Target, a helix-turn-helix DNA-binding protein from unclassified Caudoviricetes, or possibly one domain of it: MVKETIGNRLKSELIKNKLSPGELRRRAEEFGVKIESNSLSNYMSGNRTPDYKTLLALSKVLEKPMTYFLGDEFEEWERKKFIDGKHRTAITIDQAN

Starting design, a 91-residue minibinder: SEEEIDDDADDILEFIKRFLKKAVESGVVTKEDVEAGYEKYLEPISPDDLDSEELQYIFFKVMDYLERKIKSKELTAELFRIVDEAEKELQ

Structure prediction before any mutation:
């Protein structure tokens, strides 16, 4: 089950930065990371999560934290693990907005 | 064969320890920054109680914290080298 994947965030950043997948791969190579075309396609489709080195390269090329590319699953896990009794009602913000 | 990070929690924990040690030894980050990041994000959770996915998430939290301390391209390149080295040592 996937709400927001690394693939969705990758595609969004490519559009925002006006980069083709090929140019993303070339820029990652400037950091010494070779991303195969098949691998990038699988990352963008959500079928595979990149390894640590690849995430770091994407982070540097797209200027986003590594954790940004882990998507909603990471953010949901983070909330569950680090909420220590603080109120999560969005501080009275109407959640039906 | 492909390089893969197994979901074995012991291997991932060893990777994290090796990476952090190398990053401090190389001067990419300070020991104090590593301790602050590790204690900030791992102290509420015993690392021995985490599965491999959770350890990877903790590592990414710590990396995000440490990355904000790195100001130069030279240190960034060193970080890439250390990540690669640590992954290869666990193959």
């Amino acid at each position: 089950m996937v709400k927001e994947t690394i693939g969705n965030r990758l595609k969004s950043e490519l559009i925002k930065n006006k980069l083709s997948p090929g140019e993303l791969r070339r820029r990652a190579e400037e950091f010494g990371v070779k991303i195969e075309s098949n691998s990038l396609s699988n990352y963008m489709s959500g079928n595979r999560t990149p390894d640590y080195k690849t995430l770091l390269a994407l982070s540097k090329v797209l200027e986003k934290p590594m954790t940004y590319f882990l998507g909603d699953e990471f953010e949901e896990w983070e909330r569950k693990k680090f909420i220590d009794g603080k109120h999560r009602t969005a501080i009275t913000i109407d959640q039906a907005n | 064969s492909e390089e893969e990070i197994d979901d074995d929690a012991d291997d991932i924990l060893e990777f994290i320890k090796r990476f952090l040690k190398k990053a401090v030894e190389s001067g990419v980050v300070t020991k104090e920054d590593v301790e602050a990041g590790y204690e900030k994000y791992l102290e509420p959770i015993s690392p021995d109680d985490l599965d491999s996915e959770e350890l990877q998430y903790i590592f990414f939290k710590v990396m995000d914290y440490l990355e904000r301390k790195i100001k130069s391209k030279e240190l960034t390149a060193e970080l890439f080298r250390i990540v690669d080295e640590a992954e290869k040592e666990l193959q």

The site is mostly helical. The target's Tyr52, Leu56, Met66 and Leu70 offer a hydrophobic surface, with Phe31 and Val33 to one side and the aromatic Phe74, Trp77 and Phe82 to the other. Charged target residues, including Lys53, Lys60, Glu78 and Lys81, lie among them. The binder meets this surface mainly with helices 3 and 4.

Every structure and change in binding described here is computed, and none is measured. Each round makes substitutions in the parent, the best design so far, and compares the result with it.

## Round 1: E54W

Would E54W hurt the binder's grip on the target?

Prediction: Yes, it would weaken binding.

In the parent, Glu54 on helix 3 rests against the target's Trp77 and forms a salt bridge with its Lys81. Tryptophan removes the charge and adds a large ring, and either change could be the problem. The variant has no reliable pose to settle which, and the starting design remains the parent.

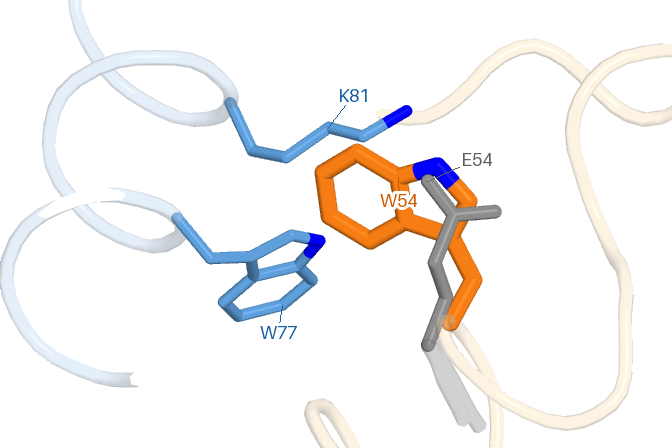
E54W beside the target's Trp77 and Lys81, with the old side chain gray, the new one orange and target residues blue. Dashes in these pictures mark polar contacts in a single prediction; the text counts only contacts that most of the models share.

## Round 2: E67K

Does E67K make the binder stick better to the target?

Prediction: No, it makes binding worse.

The binder's Glu67, on helix 3, only grazes the target around Leu56, Lys60 and Met66. Reversing its charge would put a lysine near the target's Lys60, so repulsion is a plausible cause, although the variant cannot be placed with confidence. Glu67 stays.

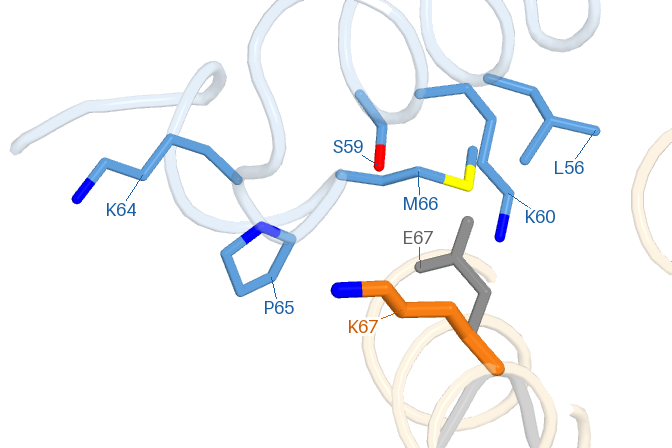
E67K with the target's Leu56, Lys60, Lys64 and Met66.

## Round 3: L79I+F80T

In which direction does L79I+F80T push binding?

Prediction: Downward.

Both positions are on helix 4. The binder's Leu79 touches the target's Leu56, while its Phe80 lies against the target's Phe31, Val33, Leu56, Ala57 and Lys60. Threonine is too small and polar to cover that patch, and both new residues branch at the beta carbon, which suits a helix less well. No dependable pose emerges to divide the blame, and both are dropped.

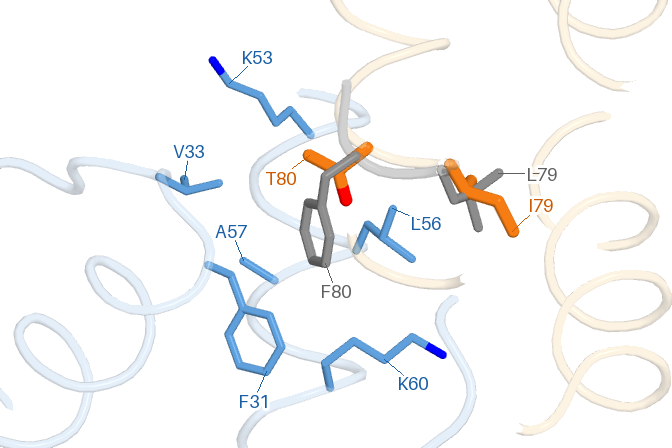
L79I+F80T with the target's Phe31, Val33, Leu56 and Lys60.

## Round 4: E54N+Y57H+K61F

Does binding get worse or better with E54N+Y57H+K61F?

Prediction: Worse, most likely.

These helix 3 positions face the target's aromatic patch. The binder's Tyr57 lies on the target's Phe74 and Trp77, and its Glu54 and Lys61 pair with the target's Lys81 and Glu78. The variant gives up both charges and trades tyrosine for a smaller, more polar ring. Its placement is uncertain, any of the three could be responsible, and none is kept.

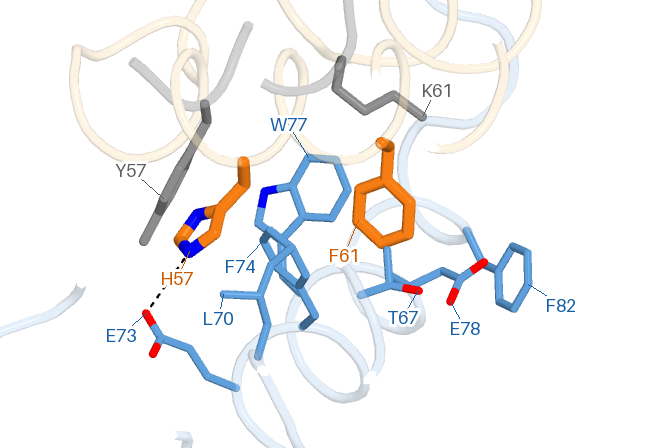
Y57H and K61F near the target's Phe74, Trp77 and Glu78.

## Round 5: D84G

Would the D84G variant outcompete the parent for the target?

Prediction: Yes, plausibly it would, and by a wide margin.

The binder's Asp84, on helix 4, forms a salt bridge with the target's Lys53, which glycine hardly reaches. The pose shifts. The binder's Leu50 meets the target's Trp77, and its Glu53 meets the target's Val2 and Phe74. Meanwhile the binder's Ile45 and Glu54 lose their links to the target's Lys81, and its Lys61 leaves the target's Phe74.

Removing the side chain may let the binder settle more comfortably, though the contacts do not explain so large a gain. D84G is carried forward.

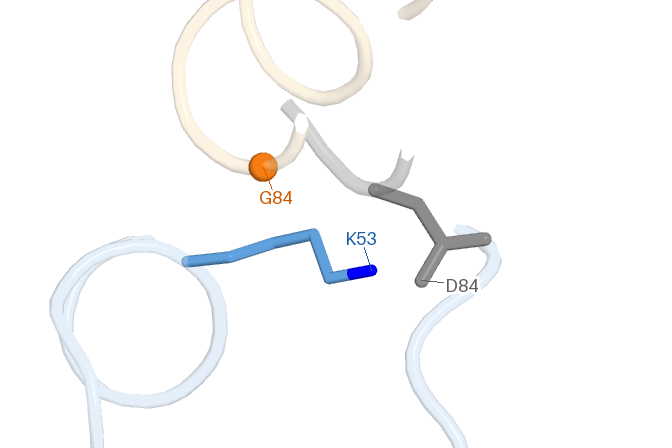
D84G beside the target's Lys53.

## Round 6: E2P+F80W

Would E2P+F80W loosen the binder's hold on the target?

Prediction: Yes, it would weaken binding greatly.

The binder's Glu2, in the N-terminal loop, just brushes the target's Ser39, Tyr43 and Thr49. Its Phe80 is much more involved, covering the patch around the target's Phe31 and Leu56. Tryptophan may be too large there, but the variant lacks a trustworthy pose and the proline could also contribute. The parent stands.

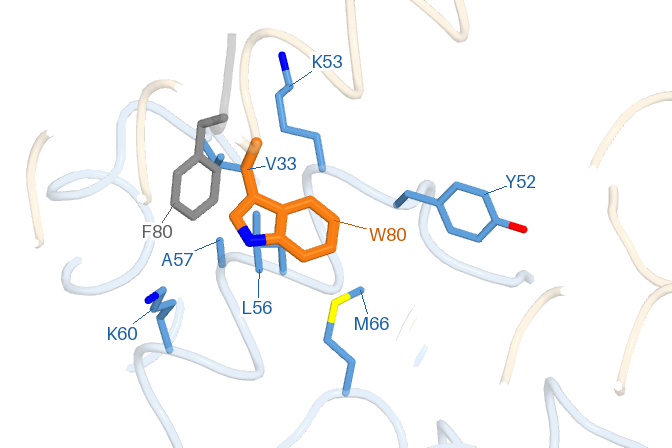
F80W among the target's Val33, Leu56, Ala57 and Lys60.

## Round 7: S1N

Does S1N help the binder stick to the target?

Prediction: No, binding stays roughly where it was.

Neither serine nor asparagine makes a lasting target contact from the binder's N-terminus. An exchange of small polar residues at a loose end would be expected to matter little. Ser1 is retained.

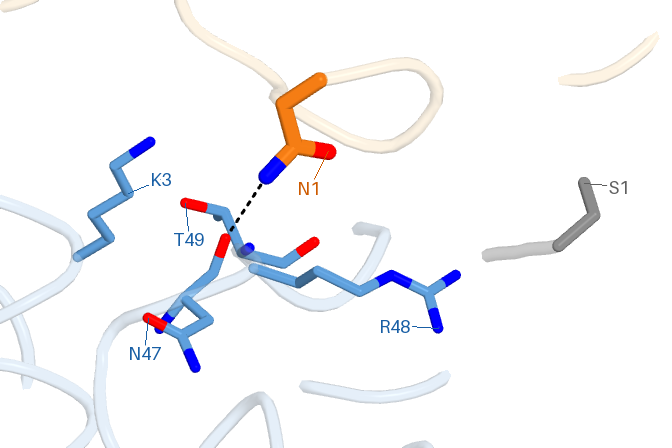
S1N with the target's Lys3, Asn47, Arg48 and Thr49.

## Round 8: L50D

Which way does L50D move binding?

Prediction: Nowhere; it stays about level.

The binder's Leu50, in the loop before helix 3, leans on the target's Trp77, and aspartate gives up that contact. As the pose shifts, the binder's Glu54 regains its salt bridge with the target's Lys81. The binder's Glu53, however, leaves the target's Val2 and Phe74 and approaches the like-charged Glu73. Gains and losses may cancel, and the leucine contact appears dispensable. The parent is unchanged.

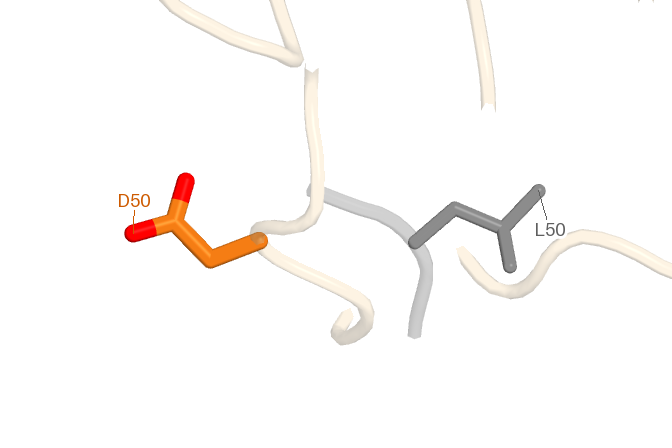
L50D, with no target residue close enough to be drawn.

## Round 9: E4L+E54F+K61N

Is binding worse or better with E4L+E54F+K61N?

Prediction: Much worse, most likely.

The binder's Glu4 only skims the target's Arg48 and Thr49. Its Glu54 hydrogen-bonds to the target's Trp77, which phenylalanine cannot do. Its Lys61 touches the target's Thr67 and pairs with Glu78, where asparagine offers neither the reach nor the charge. These helix 3 losses are the likelier causes, but no credible pose confirms that. All three are discarded.

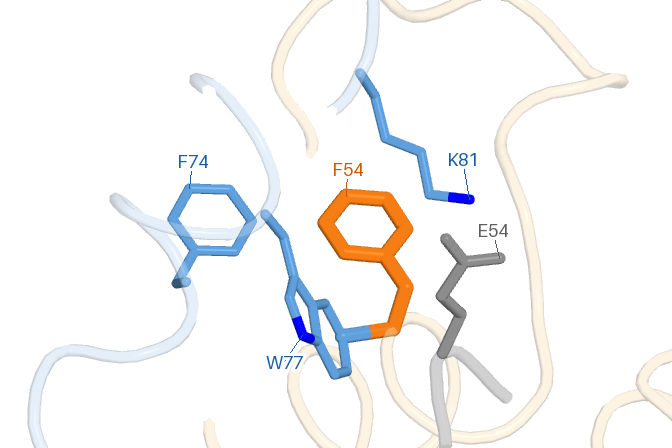
E54F near the target's Phe74, Trp77 and Lys81.

## Round 10: E3Q

Would the E3Q variant beat the parent to the target?

Prediction: Plausibly not; they look evenly matched.

The binder's Glu3, in the N-terminal loop, makes a glancing contact with the target's Thr49, and glutamine makes no steady one. The charge here seems to contribute little. E3Q is not adopted.

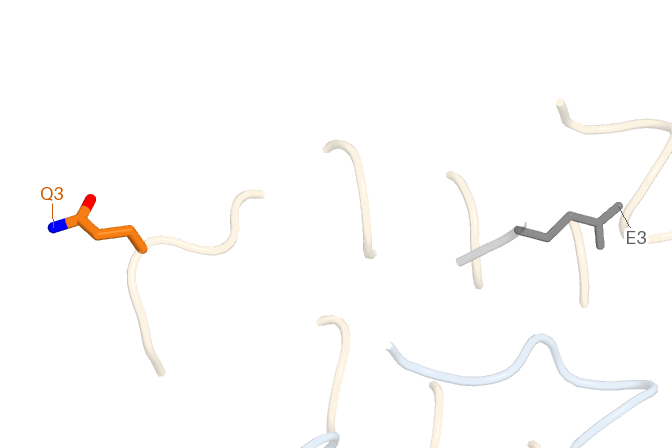
E3Q, with no target residue near enough to appear.

## Round 11: E53Q+F59Y+E67K

Would E53Q+F59Y+E67K hurt the binder's grip?

Prediction: Yes, it would weaken binding sharply.

On helix 3, the binder's Glu53 touches the target's Val2 and Phe74, and its Phe59 rests on the target's Tyr52. The variant neutralizes the first, adds a hydroxyl to the second and again puts lysine near the target's Lys60. E67K alone lowers predicted binding in round 2, so it is a suspect, but the other two are not cleared. No convincing pose is found, and the parent stays.

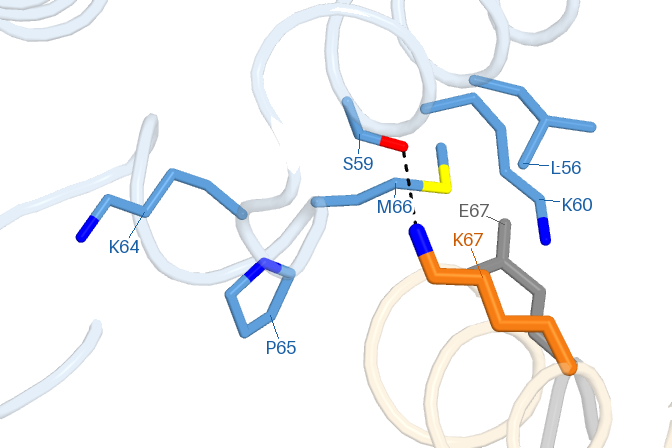
E67K near the target's Leu56, Ser59, Lys60 and Lys64.

## Round 12: L79F

Does L79F make the binder hold the target more tightly?

Prediction: Yes, it improves binding.

The binder's Phe79 actually touches the target's Leu56 less than leucine does, so the benefit seems indirect. The larger ring may adjust how helix 4 sits. In the shifted pose, the binder's Lys73 pairs with the target's Glu30 and lies against its Phe31, and the binder's Lys61 returns to the target's Phe74. The contacts that the binder's Leu50 and Glu53 gain in round 5 disappear. L79F joins the parent.

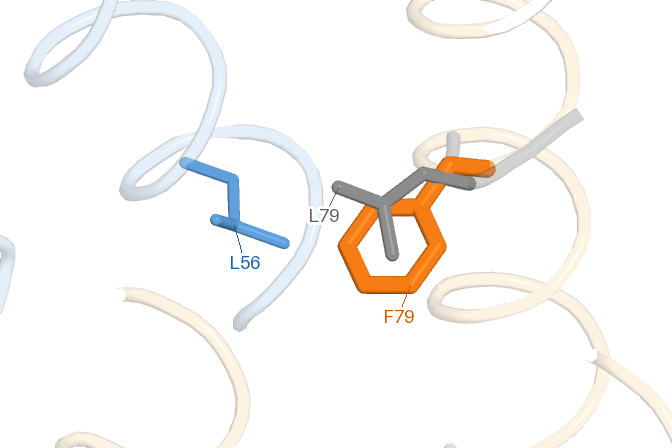
L79F beside the target's Leu56.

## Round 13: I45A+L50K+E87P

In which direction does I45A+L50K+E87P push binding?

Prediction: Steeply downward.

In the binder's loop, Ile45 rests on the target's Phe82 and Leu50 lies just within reach of the target's Lys81. On helix 4, the binder's Glu87 hydrogen-bonds to the backbone of the target's Tyr52, despite the like charge of the adjacent Asp51. Alanine shrinks a hydrophobic contact, lysine may repel the target's lysine, and proline removes the hydrogen bond and may distort the helix. With the pose unresolved, all three remain possible causes, and none is kept.

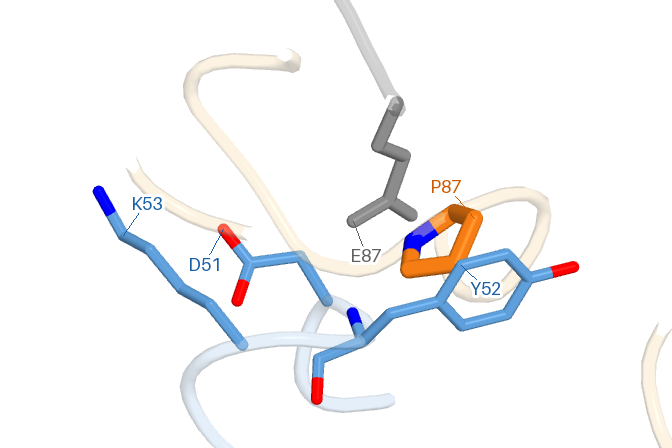
E87P near the target's Asp51, Tyr52 and Lys53.

## Round 14: F59A+K61M

Does binding get worse or better with F59A+K61M?

Prediction: Better, most likely.

The binder's Met61 gives up lysine's salt bridge with the target's Glu78 and its contact with Thr67, but keeps Phe74 and reaches Trp77. A flexible, uncharged chain plausibly suits these rings. The binder's Ala59 still touches the target's Tyr52, and its Ile5 and Met63 now do too, perhaps using room that phenylalanine vacates. The binder's Phe60 also gains the target's Thr67. The credit cannot be split, and both substitutions are carried forward.

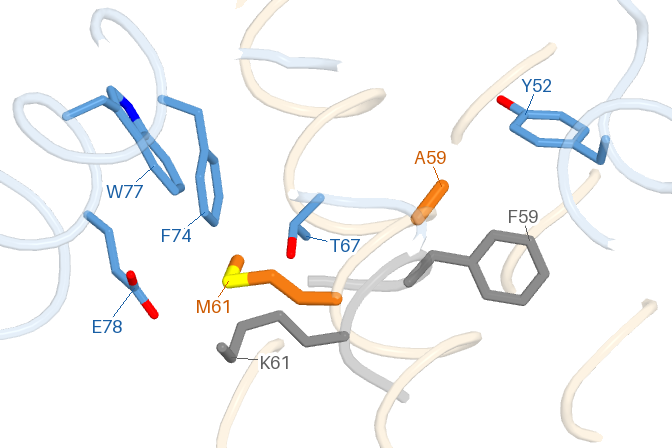
F59A+K61M with the target's Tyr52, Phe74, Trp77 and Glu78.

## Round 15: F15V+E54Y+M61R

Would the F15V+E54Y+M61R variant outcompete the parent?

Prediction: No, plausibly it would lose by a long way.

Valine shortens the binder's Phe15, which reaches the target's Tyr52 from helix 1. Tyrosine replaces the binder's Glu54, which bonds to the target's Trp77 and Lys81. Arginine brings charge back to where the binder's Met61 lies on the target's Phe74 and Trp77. The variant has no well-defined pose and is set aside. Every replacement of the binder's Glu54 so far accompanies a predicted loss, though only E54W isolates the position.

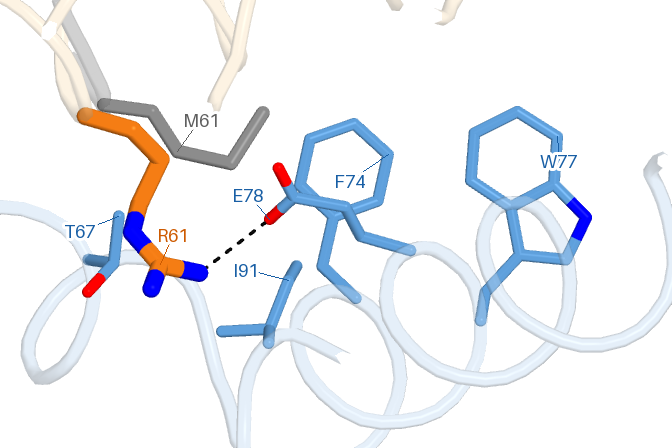
M61R near the target's Phe74, Trp77 and Glu78.

## Round 16: F60I+M63I+V83I

Would F60I+M63I+V83I weaken the binder's grip?

Prediction: No, it would improve it.

On helix 3, the binder's Ile60 loses phenylalanine's contact with the target's Leu55 but keeps Tyr52, Met66, Thr67 and Leu70. The binder's Ile63 still meets the target's Tyr52, Leu56 and Met66, and its Ile83, on helix 4, still meets the target's Tyr52 and Lys53. Elsewhere, the binder's Tyr57 gains the target's Val2.

So little changes that the contacts hardly explain the gain. A snugger fit around the target's Tyr52 is one possibility. All three enter the parent together.

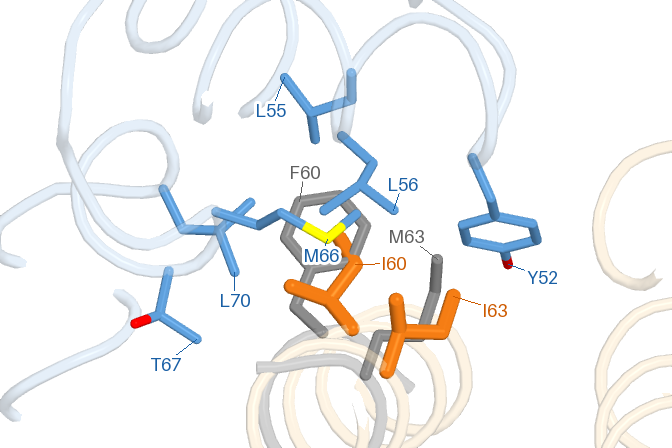
F60I and M63I with the target's Tyr52, Leu55, Leu56, Met66 and Leu70.

## Round 17: I12V

Does I12V make the binder stick better?

Prediction: No, binding is about the same.

The binder's residue 12, on helix 1, sits at the very edge of the target's Tyr52 as either isoleucine or valine. Removing a methyl group from so marginal a contact apparently costs little. Ile12 stays.

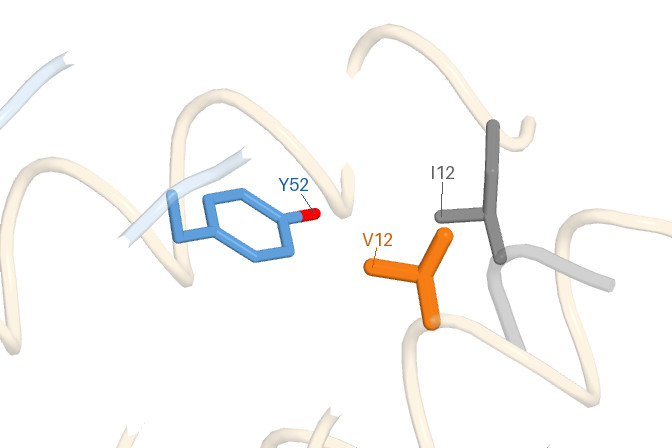
I12V beside the target's Tyr52.

## Round 18: I12F+I60E

Which way does I12F+I60E push binding?

Prediction: Far downward.

The binder's Phe12 touches the target's Tyr52 as faintly as isoleucine does. Its Glu60 loses the target's Thr67 and holds a carboxylate against the target's Tyr52, Met66 and Leu70. Burying an unpaired charge among hydrophobic residues is the likelier cause, although phenylalanine could also crowd the binder's own core. Neither is kept.

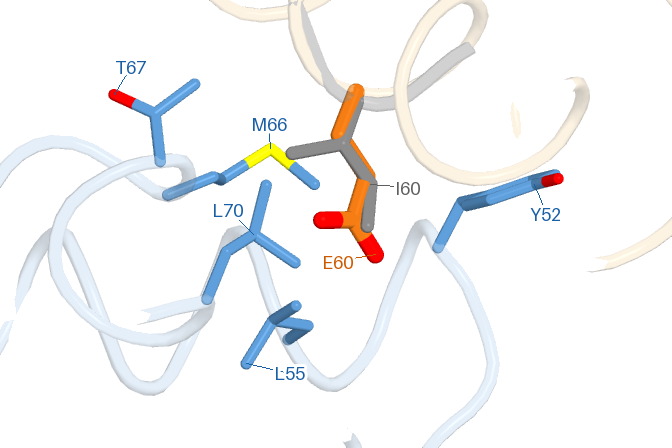
I60E among the target's Tyr52, Leu55, Met66, Thr67 and Leu70.

## What the target wants

The best design overall comes from round 16 and carries F59A+F60I+K61M+M63I+L79F+V83I+D84G. Its interface is modelled with confidence, and its predicted binding is far better than the starting design's.

Final design: SEEEIDDDADDILEFIKRFLKKAVESGVVTKEDVEAGYEKYLEPISPDDLDSEELQYIAIMVIDYLERKIKSKELTAEFFRIIGEAEKELQ

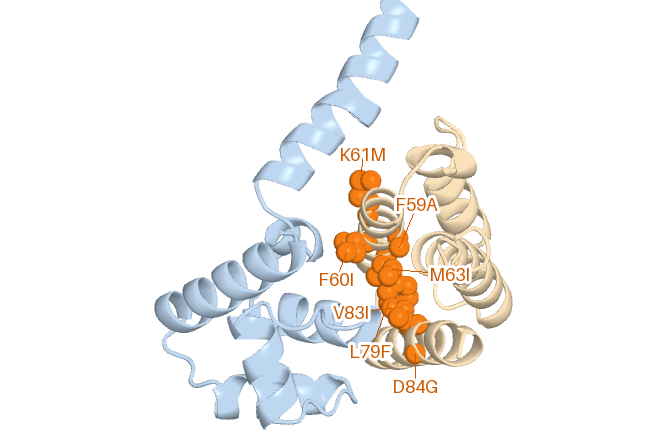
The final complex, with the target pale blue, the binder pale orange and the side chains that differ from the start as orange spheres.

The predictions favor a hydrophobic cluster around the target's Tyr52, supplied by the binder's Phe15, Ala59, Ile60, Ile63 and Ile83. Against the target's Phe74, Trp77 and Phe82, they favor a nonpolar surface built from the binder's Tyr57, Ile58 and Met61. On helix 4, they favor phenylalanine at 79, glycine over aspartate at 84, and Phe80 on the patch formed by the target's Phe31, Val33 and Leu56. Several of these preferences rest on substitutions made together.

Among polar residues, the predictions favor keeping the binder's Glu54 by the target's Trp77 and Lys81, and its Glu67 opposite the target's Lys60. In the final model, the binder's Asp64 also hydrogen-bonds to the target at Met66 and Thr67, and its Glu87 to the target's Tyr52 backbone. Not every salt bridge needs preserving, since predicted binding rises as those at binder positions 61 and 84 are lost.

The clearest things to avoid in the binder are tryptophan at 54 and lysine at 67. Less directly, the predictions disfavor a charge at 60, threonine or tryptophan at 80, and proline at 87. The mild substitutions at binder positions 1, 3 and 12, and aspartate at 50, make little predicted difference.